# Single-Residue Variants of a Minibinder Against a DUF985 Domain-Containing Protein

The target was a DUF985 domain-containing protein from Actinomycetota, of which the chain shown may be a single domain.

Target sequence: MANLGDLTAAQVIDRLGLEYLNGEGVWIKLIWRSNAGNAIFAMLTRDDYSALHRLMEDELWTHVAGSSIDMLLLHPGGRSETTRIGPGLDDSAYALVPAGSWQGSSTGGDWALVTCALAPPFSGLELADGSTDLTAWHHSAARISELIRG

Starting minibinder, 64 residues: MSRRERREELEEKAEELIEQLFQLILFMKQVSKTPSSAEKLKKLHKEFNEINRELEELIYELLS

Every structure, contact and binding outcome described here was computed, and none was measured in the laboratory.

## 1. p.Glu19Lys

Swapping in p.Glu19Lys was predicted to leave the binder a stronger binder of the target than the starting design, which served as the first baseline. Residue 19 lay in the first helix of the binder. The starting design had no reliably modelled placement on the target, so no contact could be assigned to Glu19. In the variant, Lys19 lay against Trp32 of the target. The mutation replaced an acidic side chain with a long basic one, and a positive charge is generally a favorable neighbor for an aromatic ring, which may have contributed to the gain. The Lys19 design became the new baseline.

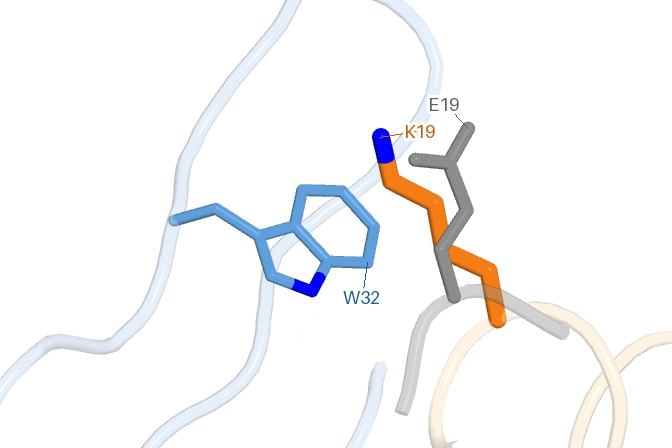
Close-up of p.Glu19Lys, with the old side chain in gray, the new one in orange and Trp32 of the target in blue. The close-ups each come from a single predicted structure, whose polar contacts are dashed; the text counts only contacts that most of the models share.

## 2. p.Ile18Phe

Predicted affinity for the p.Ile18Phe variant went down relative to the Lys19 baseline. Ile18 sat in the first helix, next to Lys19, and had packed against Ala39 and Thr115 of the target. With phenylalanine in its place, the model no longer gave a dependable position for the side chain at the interface. Both residues are hydrophobic, so polarity was unlikely to be the issue. The greater bulk of the aromatic ring was the more probable one, since the isoleucine had been resting on two small target residues. The baseline kept Ile18.

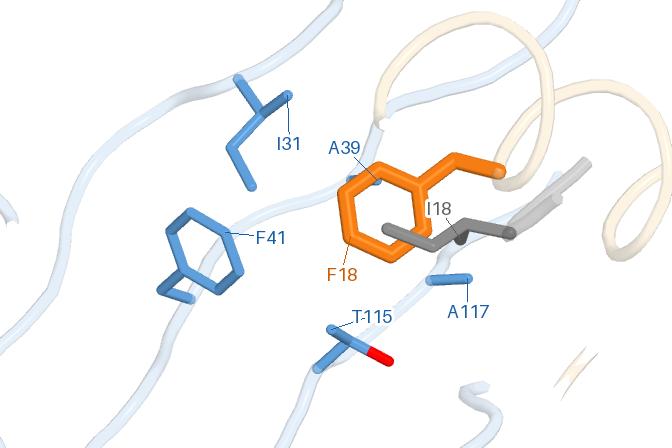
Close-up of p.Ile18Phe, with Ile31, Ala39, Phe41, Thr115 and Ala117 of the target.

## 3. p.Glu11Met

Affinity of the binder for the target following p.Glu11Met, with the baseline as reference, was predicted to increase by a large margin. Glu11, in the first helix, had formed a salt bridge with Lys29 of the target. Met11 gave up that ionic contact and packed instead on Ile31 and Phe41 of the target. Elsewhere, the binder's Ile18 gained a contact with Trp32. The likely reason for the improvement was that a flexible, nonpolar side chain suited the hydrophobic surface of Ile31 and Phe41 better than a carboxylate did, by enough to outweigh the lost salt bridge. Met11 was carried forward alongside Lys19.

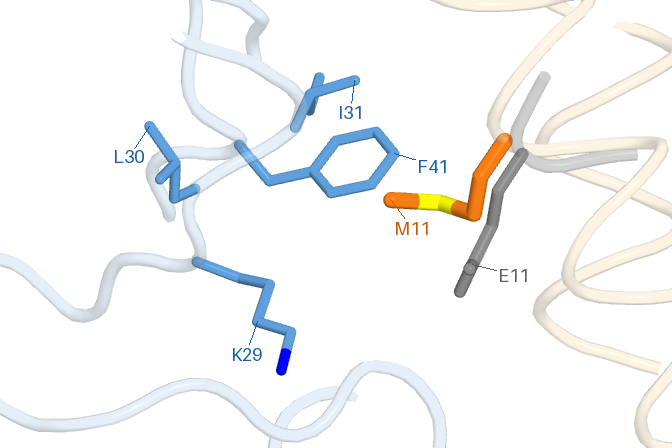
Close-up of p.Glu11Met, with Lys29, Leu30, Ile31 and Phe41 of the target.

## 4. p.Ile18Phe on the Met11 baseline

For the p.Ile18Phe variant, now built on the design containing Met11, the predicted strength of binding shrank greatly. In this baseline Ile18 touched Trp32 as well as Ala39 and Thr115 of the target. Phe18 again had no reliably modelled place at the interface, so all three contacts were lost from the prediction. The result agreed with the earlier test of the same mutation, and the size of the phenylalanine ring remained the simplest explanation. The predicted penalty was larger here, perhaps because Ile18 had more contacts to lose. Ile18 was retained.

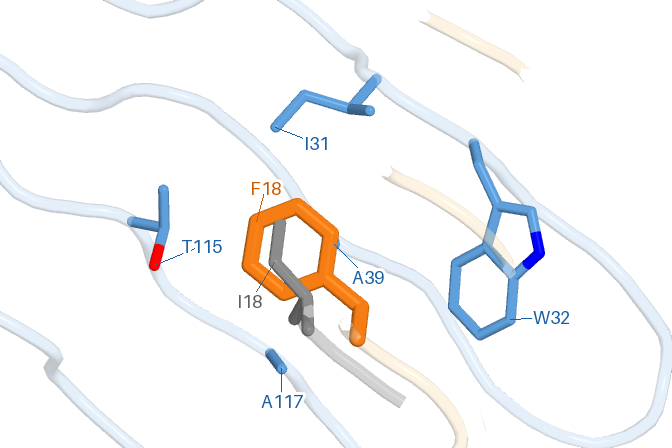
Close-up of p.Ile18Phe on the Met11 baseline, with Ile31, Trp32, Ala39, Thr115 and Ala117 of the target.

## 5. p.His45Val

Following p.His45Val, the modelled binder–target complex showed severely impaired binding compared with the baseline. His45 belonged to the second helix and made only a marginal contact with Tyr94 of the target. Val45, which is shorter and lacks both the aromatic ring and the polar nitrogens of histidine, made no lasting contact with the target at all. The loss of so slight a contact did not account for so large a predicted drop, and the cause was left open. His45 stayed in the baseline.

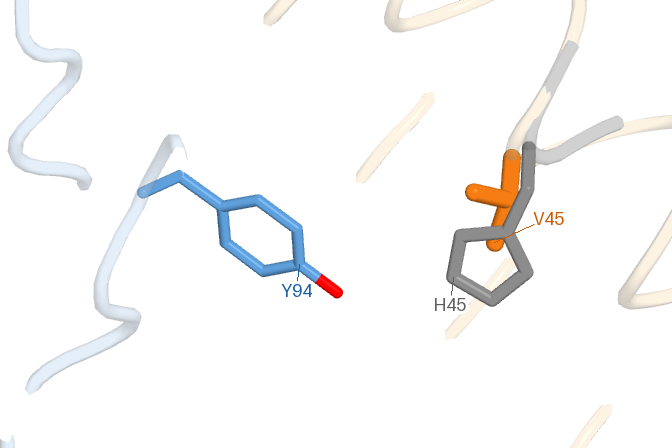
Close-up of p.His45Val, with Tyr94 of the target.

## 6. p.Lys29Tyr

In terms of predicted binding, p.Lys29Tyr was a long step backward from the baseline. This was Lys29 of the binder, near the end of the first helix, and not the target lysine of the same number. Its contact with Leu96 of the target had been slight, and Tyr29 kept no stable contact in its place. The mutation exchanged a flexible, charged chain for a bulky aromatic one, but the contacts alone did not explain why the predicted loss was so large. The binder's Lys29 was kept.

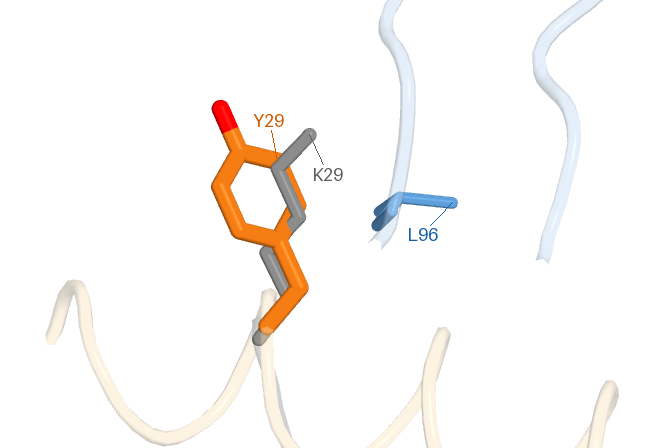
Close-up of p.Lys29Tyr, with Leu96 of the target.

## 7. p.Leu21Pro

Swapping in p.Leu21Pro was predicted to leave the binder a far weaker binder of the target. Leu21 lay in the middle of the first helix and had only a light contact with Leu60 and Thr62 of the target. Pro21 could not be placed at the interface with any confidence. Here the probable reason lay in the binder's own fold: proline lacks the backbone hydrogen that a helix needs for its regular hydrogen bonding, and so tends to disrupt a helix when placed in its interior. Many of the binder's other contacts depended on that same helix. Leu21 remained in the baseline.

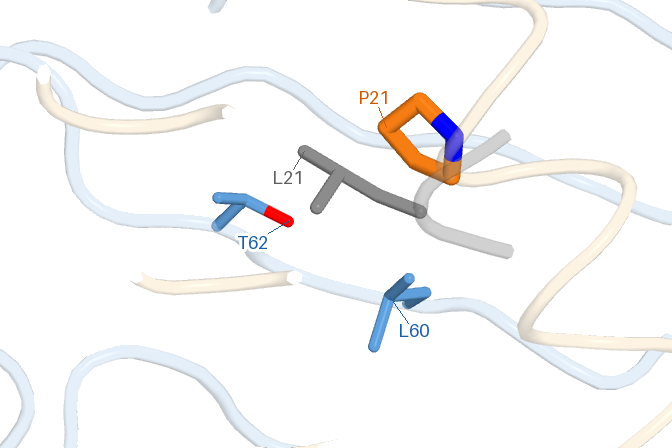
Close-up of p.Leu21Pro, with Leu60 and Thr62 of the target.

## 8. p.Ile18Tyr

Predicted affinity for the p.Ile18Tyr variant went down sharply. The baseline Ile18 still packed against Trp32, Ala39 and Thr115 of the target, and Tyr18, like Phe18 before it, had no trustworthy modelled position there. The hydroxyl group of tyrosine brought no visible compensation. Since both aromatic replacements failed in the same way in the predictions, with and without a polar group, the evidence pointed again to the size of the ring. Ile18 was retained once more.

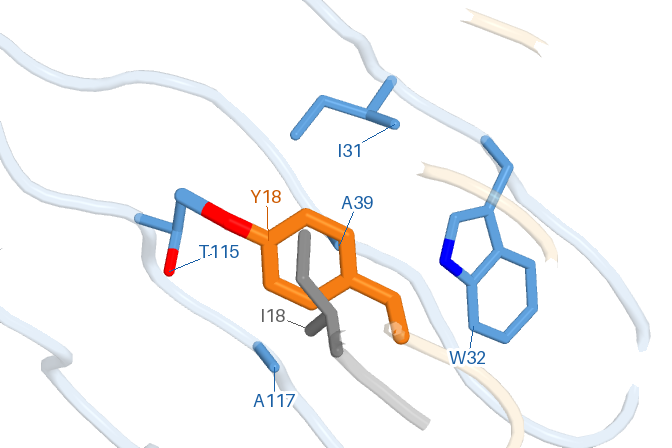
Close-up of p.Ile18Tyr, with Ile31, Trp32, Ala39, Thr115 and Ala117 of the target.

## 9. p.Phe22Tyr

Affinity of the binder for the target following p.Phe22Tyr, with the baseline as reference, was predicted to increase. Phe22, in the first helix, had packed on Leu60, Ala117, Leu118 and Ala119 of the target. Tyr22 preserved all four of these contacts and added a hydrogen bond from its side chain to the backbone of the target's Asp58. The two residues differ only by a hydroxyl group, so the new hydrogen bond was the most likely source of the predicted gain. Tyr22 joined Lys19 and Met11 in the baseline.

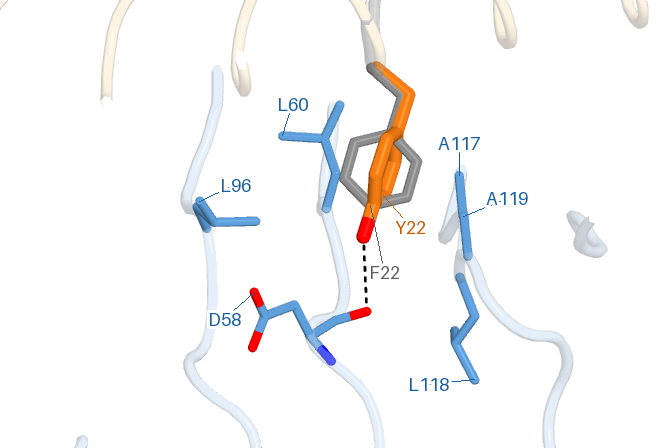
Close-up of p.Phe22Tyr, with Asp58, Leu60, Leu96, Ala117, Leu118 and Ala119 of the target.

## 10. p.Ser2Thr

For the p.Ser2Thr variant, the predicted strength of binding persisted at about the baseline level. Residue 2 lay in the loop at the start of the binder, and neither Ser2 nor Thr2 had a stable contact with the target. The one recorded change was at a distance, where Tyr60 of the binder lost its contact with Ala2 of the target. The mutation added a single methyl group away from the interface, which fits the near absence of an effect. The baseline was left unchanged, with Ser2.

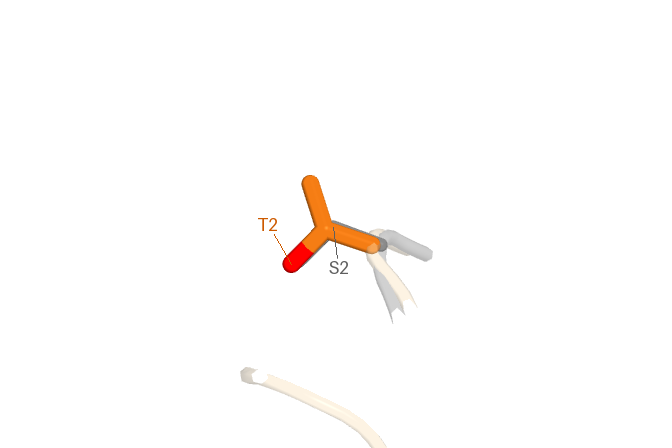
Close-up of p.Ser2Thr, where no target residue was close enough to be drawn.

## 11. p.Arg7Ser

Following p.Arg7Ser, the modelled complex showed strongly impaired binding. Arg7, near the start of the first helix, had used its side chain to hydrogen-bond to the backbone of the target's Arg15. Ser7 made no stable contact with the target, presumably because its side chain was too short to span the same distance. Three contacts from the second helix also disappeared: the hydrogen bond from Asn52 to the backbone of His63, the packing of Tyr60 on Ala2 and that of Leu63 on Leu7. The predicted loss therefore could not be assigned to the Arg7 hydrogen bond alone. Arg7 was kept.

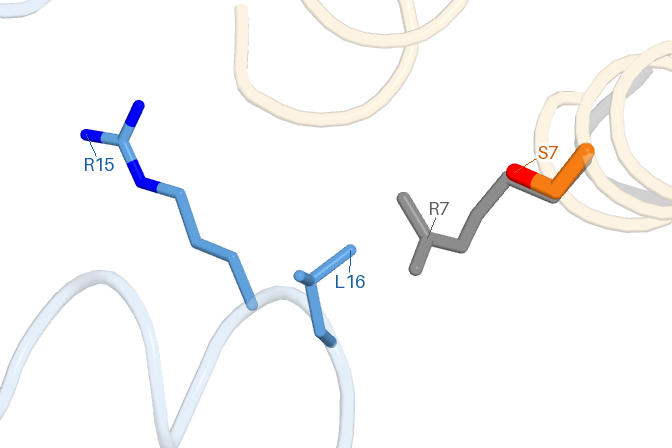
Close-up of p.Arg7Ser, with Arg15 and Leu16 of the target.

## 12. p.Glu56Ala

In terms of predicted binding, p.Glu56Ala was a step backward from the baseline. Glu56, in the second helix, had packed on Val64 of the target, and Ala56 retained only a trace of that contact. Alanine ends at its first side-chain carbon, so the shorter reach was the plausible cause. The binder's Leu62 also lost its contact with Leu16 of the target, which may have added to the predicted drop. Glu56 remained in the baseline.

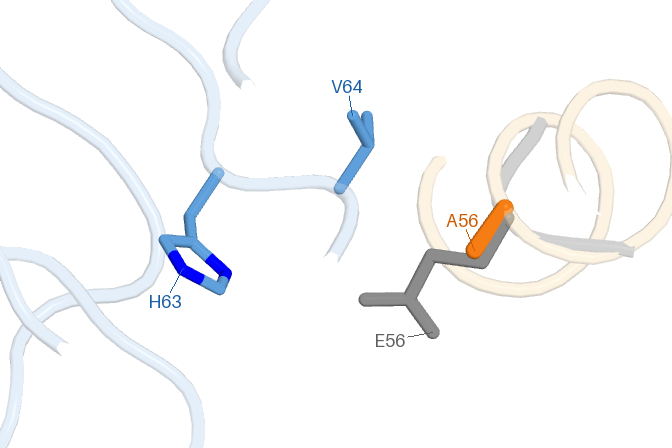
Close-up of p.Glu56Ala, with His63 and Val64 of the target.

## 13. p.Lys19Phe

Swapping in p.Lys19Phe was predicted to leave the binder a much weaker binder of the target. The mutation returned to the position altered in the first variant. Lys19 had packed on Trp32 of the target, and so did Phe19, although the neighboring Ile18 lost its own contact with Trp32. Contact with the tryptophan was evidently not sufficient by itself. The missing positive charge offered one possible reason, but the disturbance at Ile18 and the change in shape could not be separated from it. Lys19 was retained.

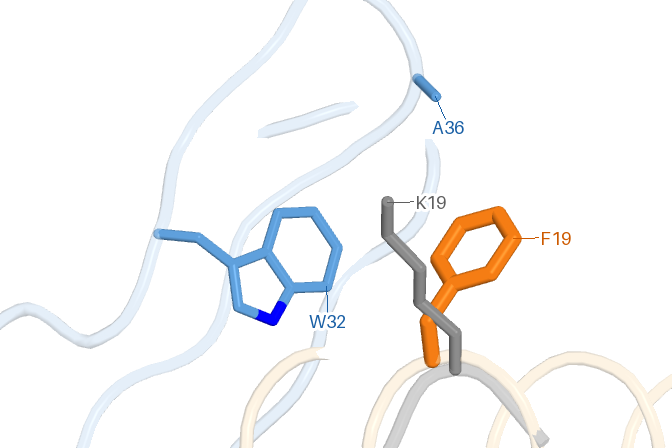
Close-up of p.Lys19Phe, with Trp32 and Ala36 of the target.

## 14. p.Leu63Met

Predicted affinity for the p.Leu63Met variant stayed about the same. Leu63, close to the end of the second helix, had packed among Leu4, Leu7, Val12 and Leu16 of the target, while its backbone hydrogen-bonded to Arg15. Met63 kept all of these contacts and also packed on Arg15, whereas Leu62 of the binder lost its contact with Leu16. Leucine and methionine are both hydrophobic and similar in size, which probably explains why the exchange was tolerated. The baseline kept Leu63.

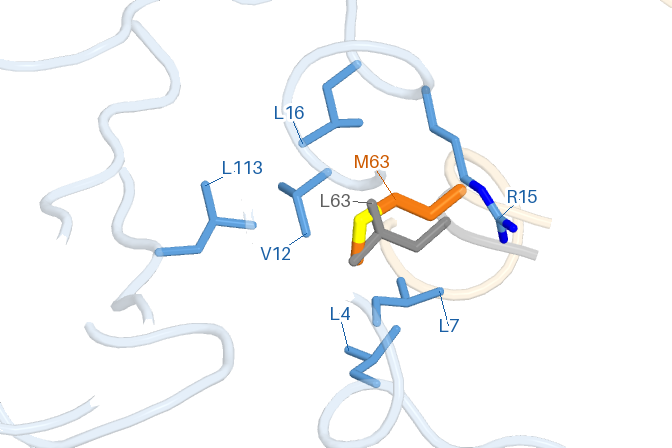
Close-up of p.Leu63Met, with Leu4, Leu7, Val12, Arg15, Leu16 and Leu113 of the target.

## 15. p.Lys19Met

Affinity of the binder for the target following p.Lys19Met, with the baseline as reference, was predicted to decrease greatly. Met19 still packed on Trp32 of the target, just as Lys19 had, and no other contact was recorded as changed. Methionine is also a long, flexible side chain, but it carries no charge. The comparison therefore strengthened the inference that the positive charge of Lys19 mattered, and not merely its reach. Lys19 stayed in place.

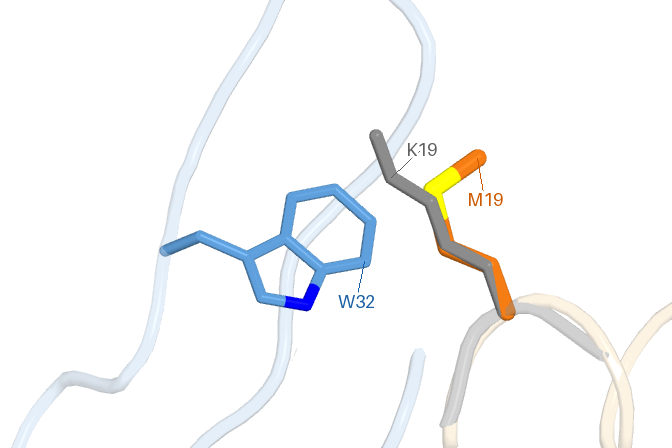
Close-up of p.Lys19Met, with Trp32 of the target.

## 16. p.Ala14Ile

For the p.Ala14Ile variant, the predicted strength of binding grew. Ala14, in the first helix, had made no stable contact with the target. Ile14 packed on Ile31 of the target, and Tyr60 in the second helix gained a contact with Asn3. The larger hydrophobic side chain probably helped by covering nonpolar target surface that alanine was too small to reach. Ile14 was carried forward with Tyr22, Lys19 and Met11.

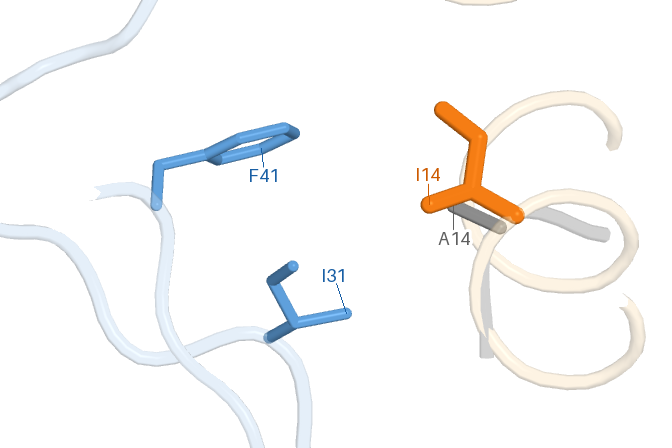
Close-up of p.Ala14Ile, with Ile31 and Phe41 of the target.

## 17. p.Glu15Arg

Following p.Glu15Arg, the modelled complex showed impaired binding. Glu15, in the first helix, had packed on Trp32 of the target. Arg15 of the binder kept that contact and added Ile31, which Ile18 also came to touch. In exchange, Ile14 lost its contact with Ile31, and Glu56 lost one with Met1 of the target. The contacts were thus rearranged more than reduced, and they did not settle the matter. The reversal of charge may have been unfavorable at this position, even though a basic residue was favored at position 19 against the same tryptophan. Glu15 was kept.

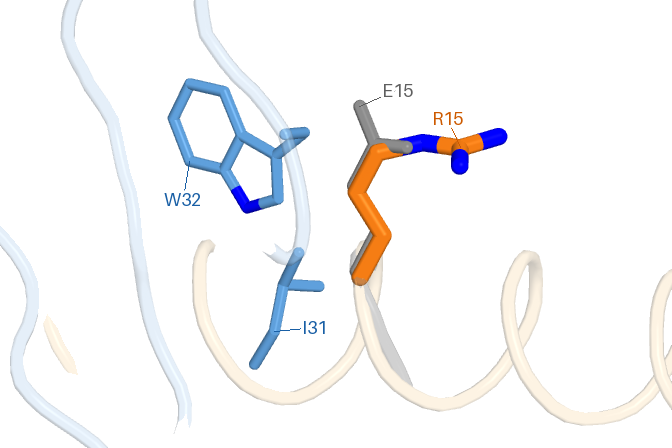
Close-up of p.Glu15Arg, with Ile31 and Trp32 of the target.

## 18. p.Asn52His

In terms of predicted binding, p.Asn52His was an improvement over the baseline. The side chain of Asn52, in the second helix, had hydrogen-bonded to the backbone of His63 of the target. His52 preserved this hydrogen bond and also packed on Ala93. Three contacts elsewhere were lost: Ile14 with Ile31, His45 with Tyr94 and Glu56 with Met1. The gain probably came from the larger ring of histidine, which could touch Ala93 while remaining polar enough to hydrogen-bond. His52 entered the baseline.

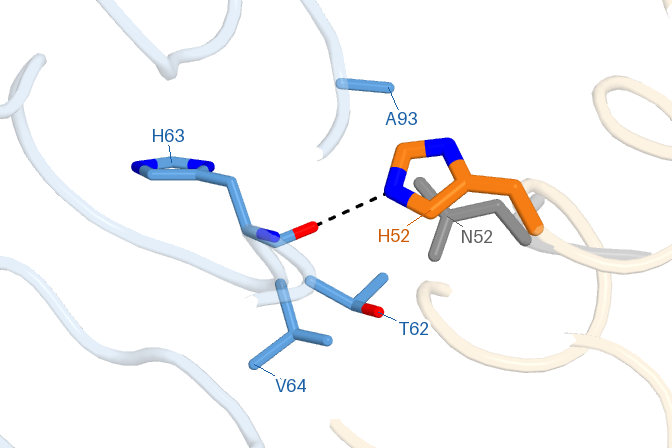
Close-up of p.Asn52His, with Thr62, His63, Val64 and Ala93 of the target.

## 19. p.Met11Leu

Swapping in p.Met11Leu was predicted to leave the binder about as good a binder of the target as the baseline. Met11 had packed on both Ile31 and Phe41 of the target, while Leu11 kept only the contact with Phe41. Both side chains are nonpolar and of similar size, so the hydrophobic character of the position was preserved, which probably limited the effect of the lost contact. The baseline retained Met11.

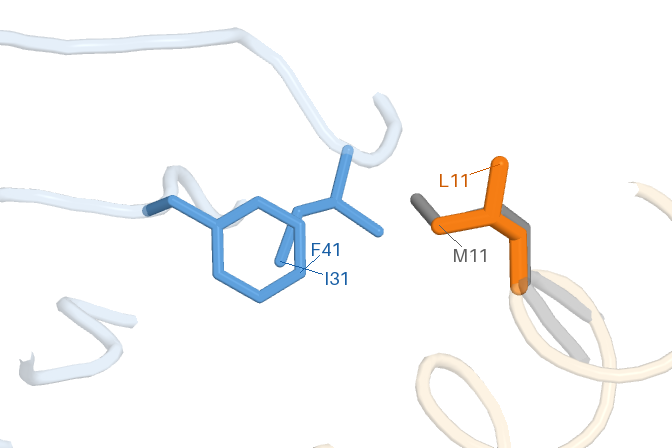
Close-up of p.Met11Leu, with Ile31 and Phe41 of the target.

## The best design and what the target favored

The best design overall was the one carrying p.Glu11Met + p.Ala14Ile + p.Glu19Lys + p.Phe22Tyr + p.Asn52His, and it was predicted to bind far better than the starting design.

Sequence of the best design: MSRRERREELMEKIEELIKQLYQLILFMKQVSKTPSSAEKLKKLHKEFNEIHRELEELIYELLS

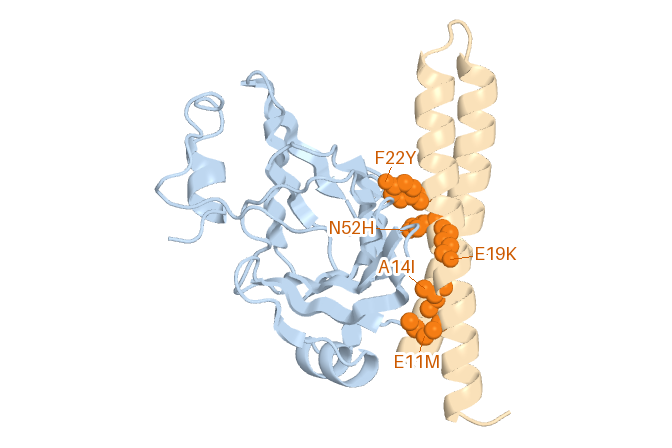
The whole complex of the best design, with the target in pale blue, the binder in pale orange and the side chains that differ from the start shown as orange spheres.

The predictions favored a two-helix binder in which hydrophobic packing was combined with a few well-placed polar groups. In the first helix, position 11 called for a nonpolar side chain of medium size against Ile31 and Phe41 of the target: methionine was far better than glutamate, and leucine was about as good. Position 14 favored isoleucine over alanine. Position 18 needed isoleucine beside Ala39 and Thr115, and aromatic rings there should be avoided. Position 19 favored lysine next to Trp32, since glutamate, phenylalanine and methionine all fared worse, while at position 15 glutamate was preferred to arginine.

Polar groups helped most where they reached the target's backbone. Tyrosine at position 22 combined broad packing with a hydrogen bond to Asp58, and histidine at position 52 combined a hydrogen bond to His63 with packing on Ala93. Arginine at position 7 appeared important for its hydrogen bond to Arg15 of the target, although other contacts vanished when it was replaced. In the second helix, position 63 accepted leucine or methionine in its hydrophobic pocket, and glutamate at position 56 was preferred to alanine.

Proline within the first helix was strongly disfavored. The binder's Lys29 and His45 were also best left alone, though their slight contacts did not show why. Finally, a contact count was a poor guide by itself: phenylalanine and methionine at position 19 still touched Trp32, yet both were predicted to weaken binding greatly.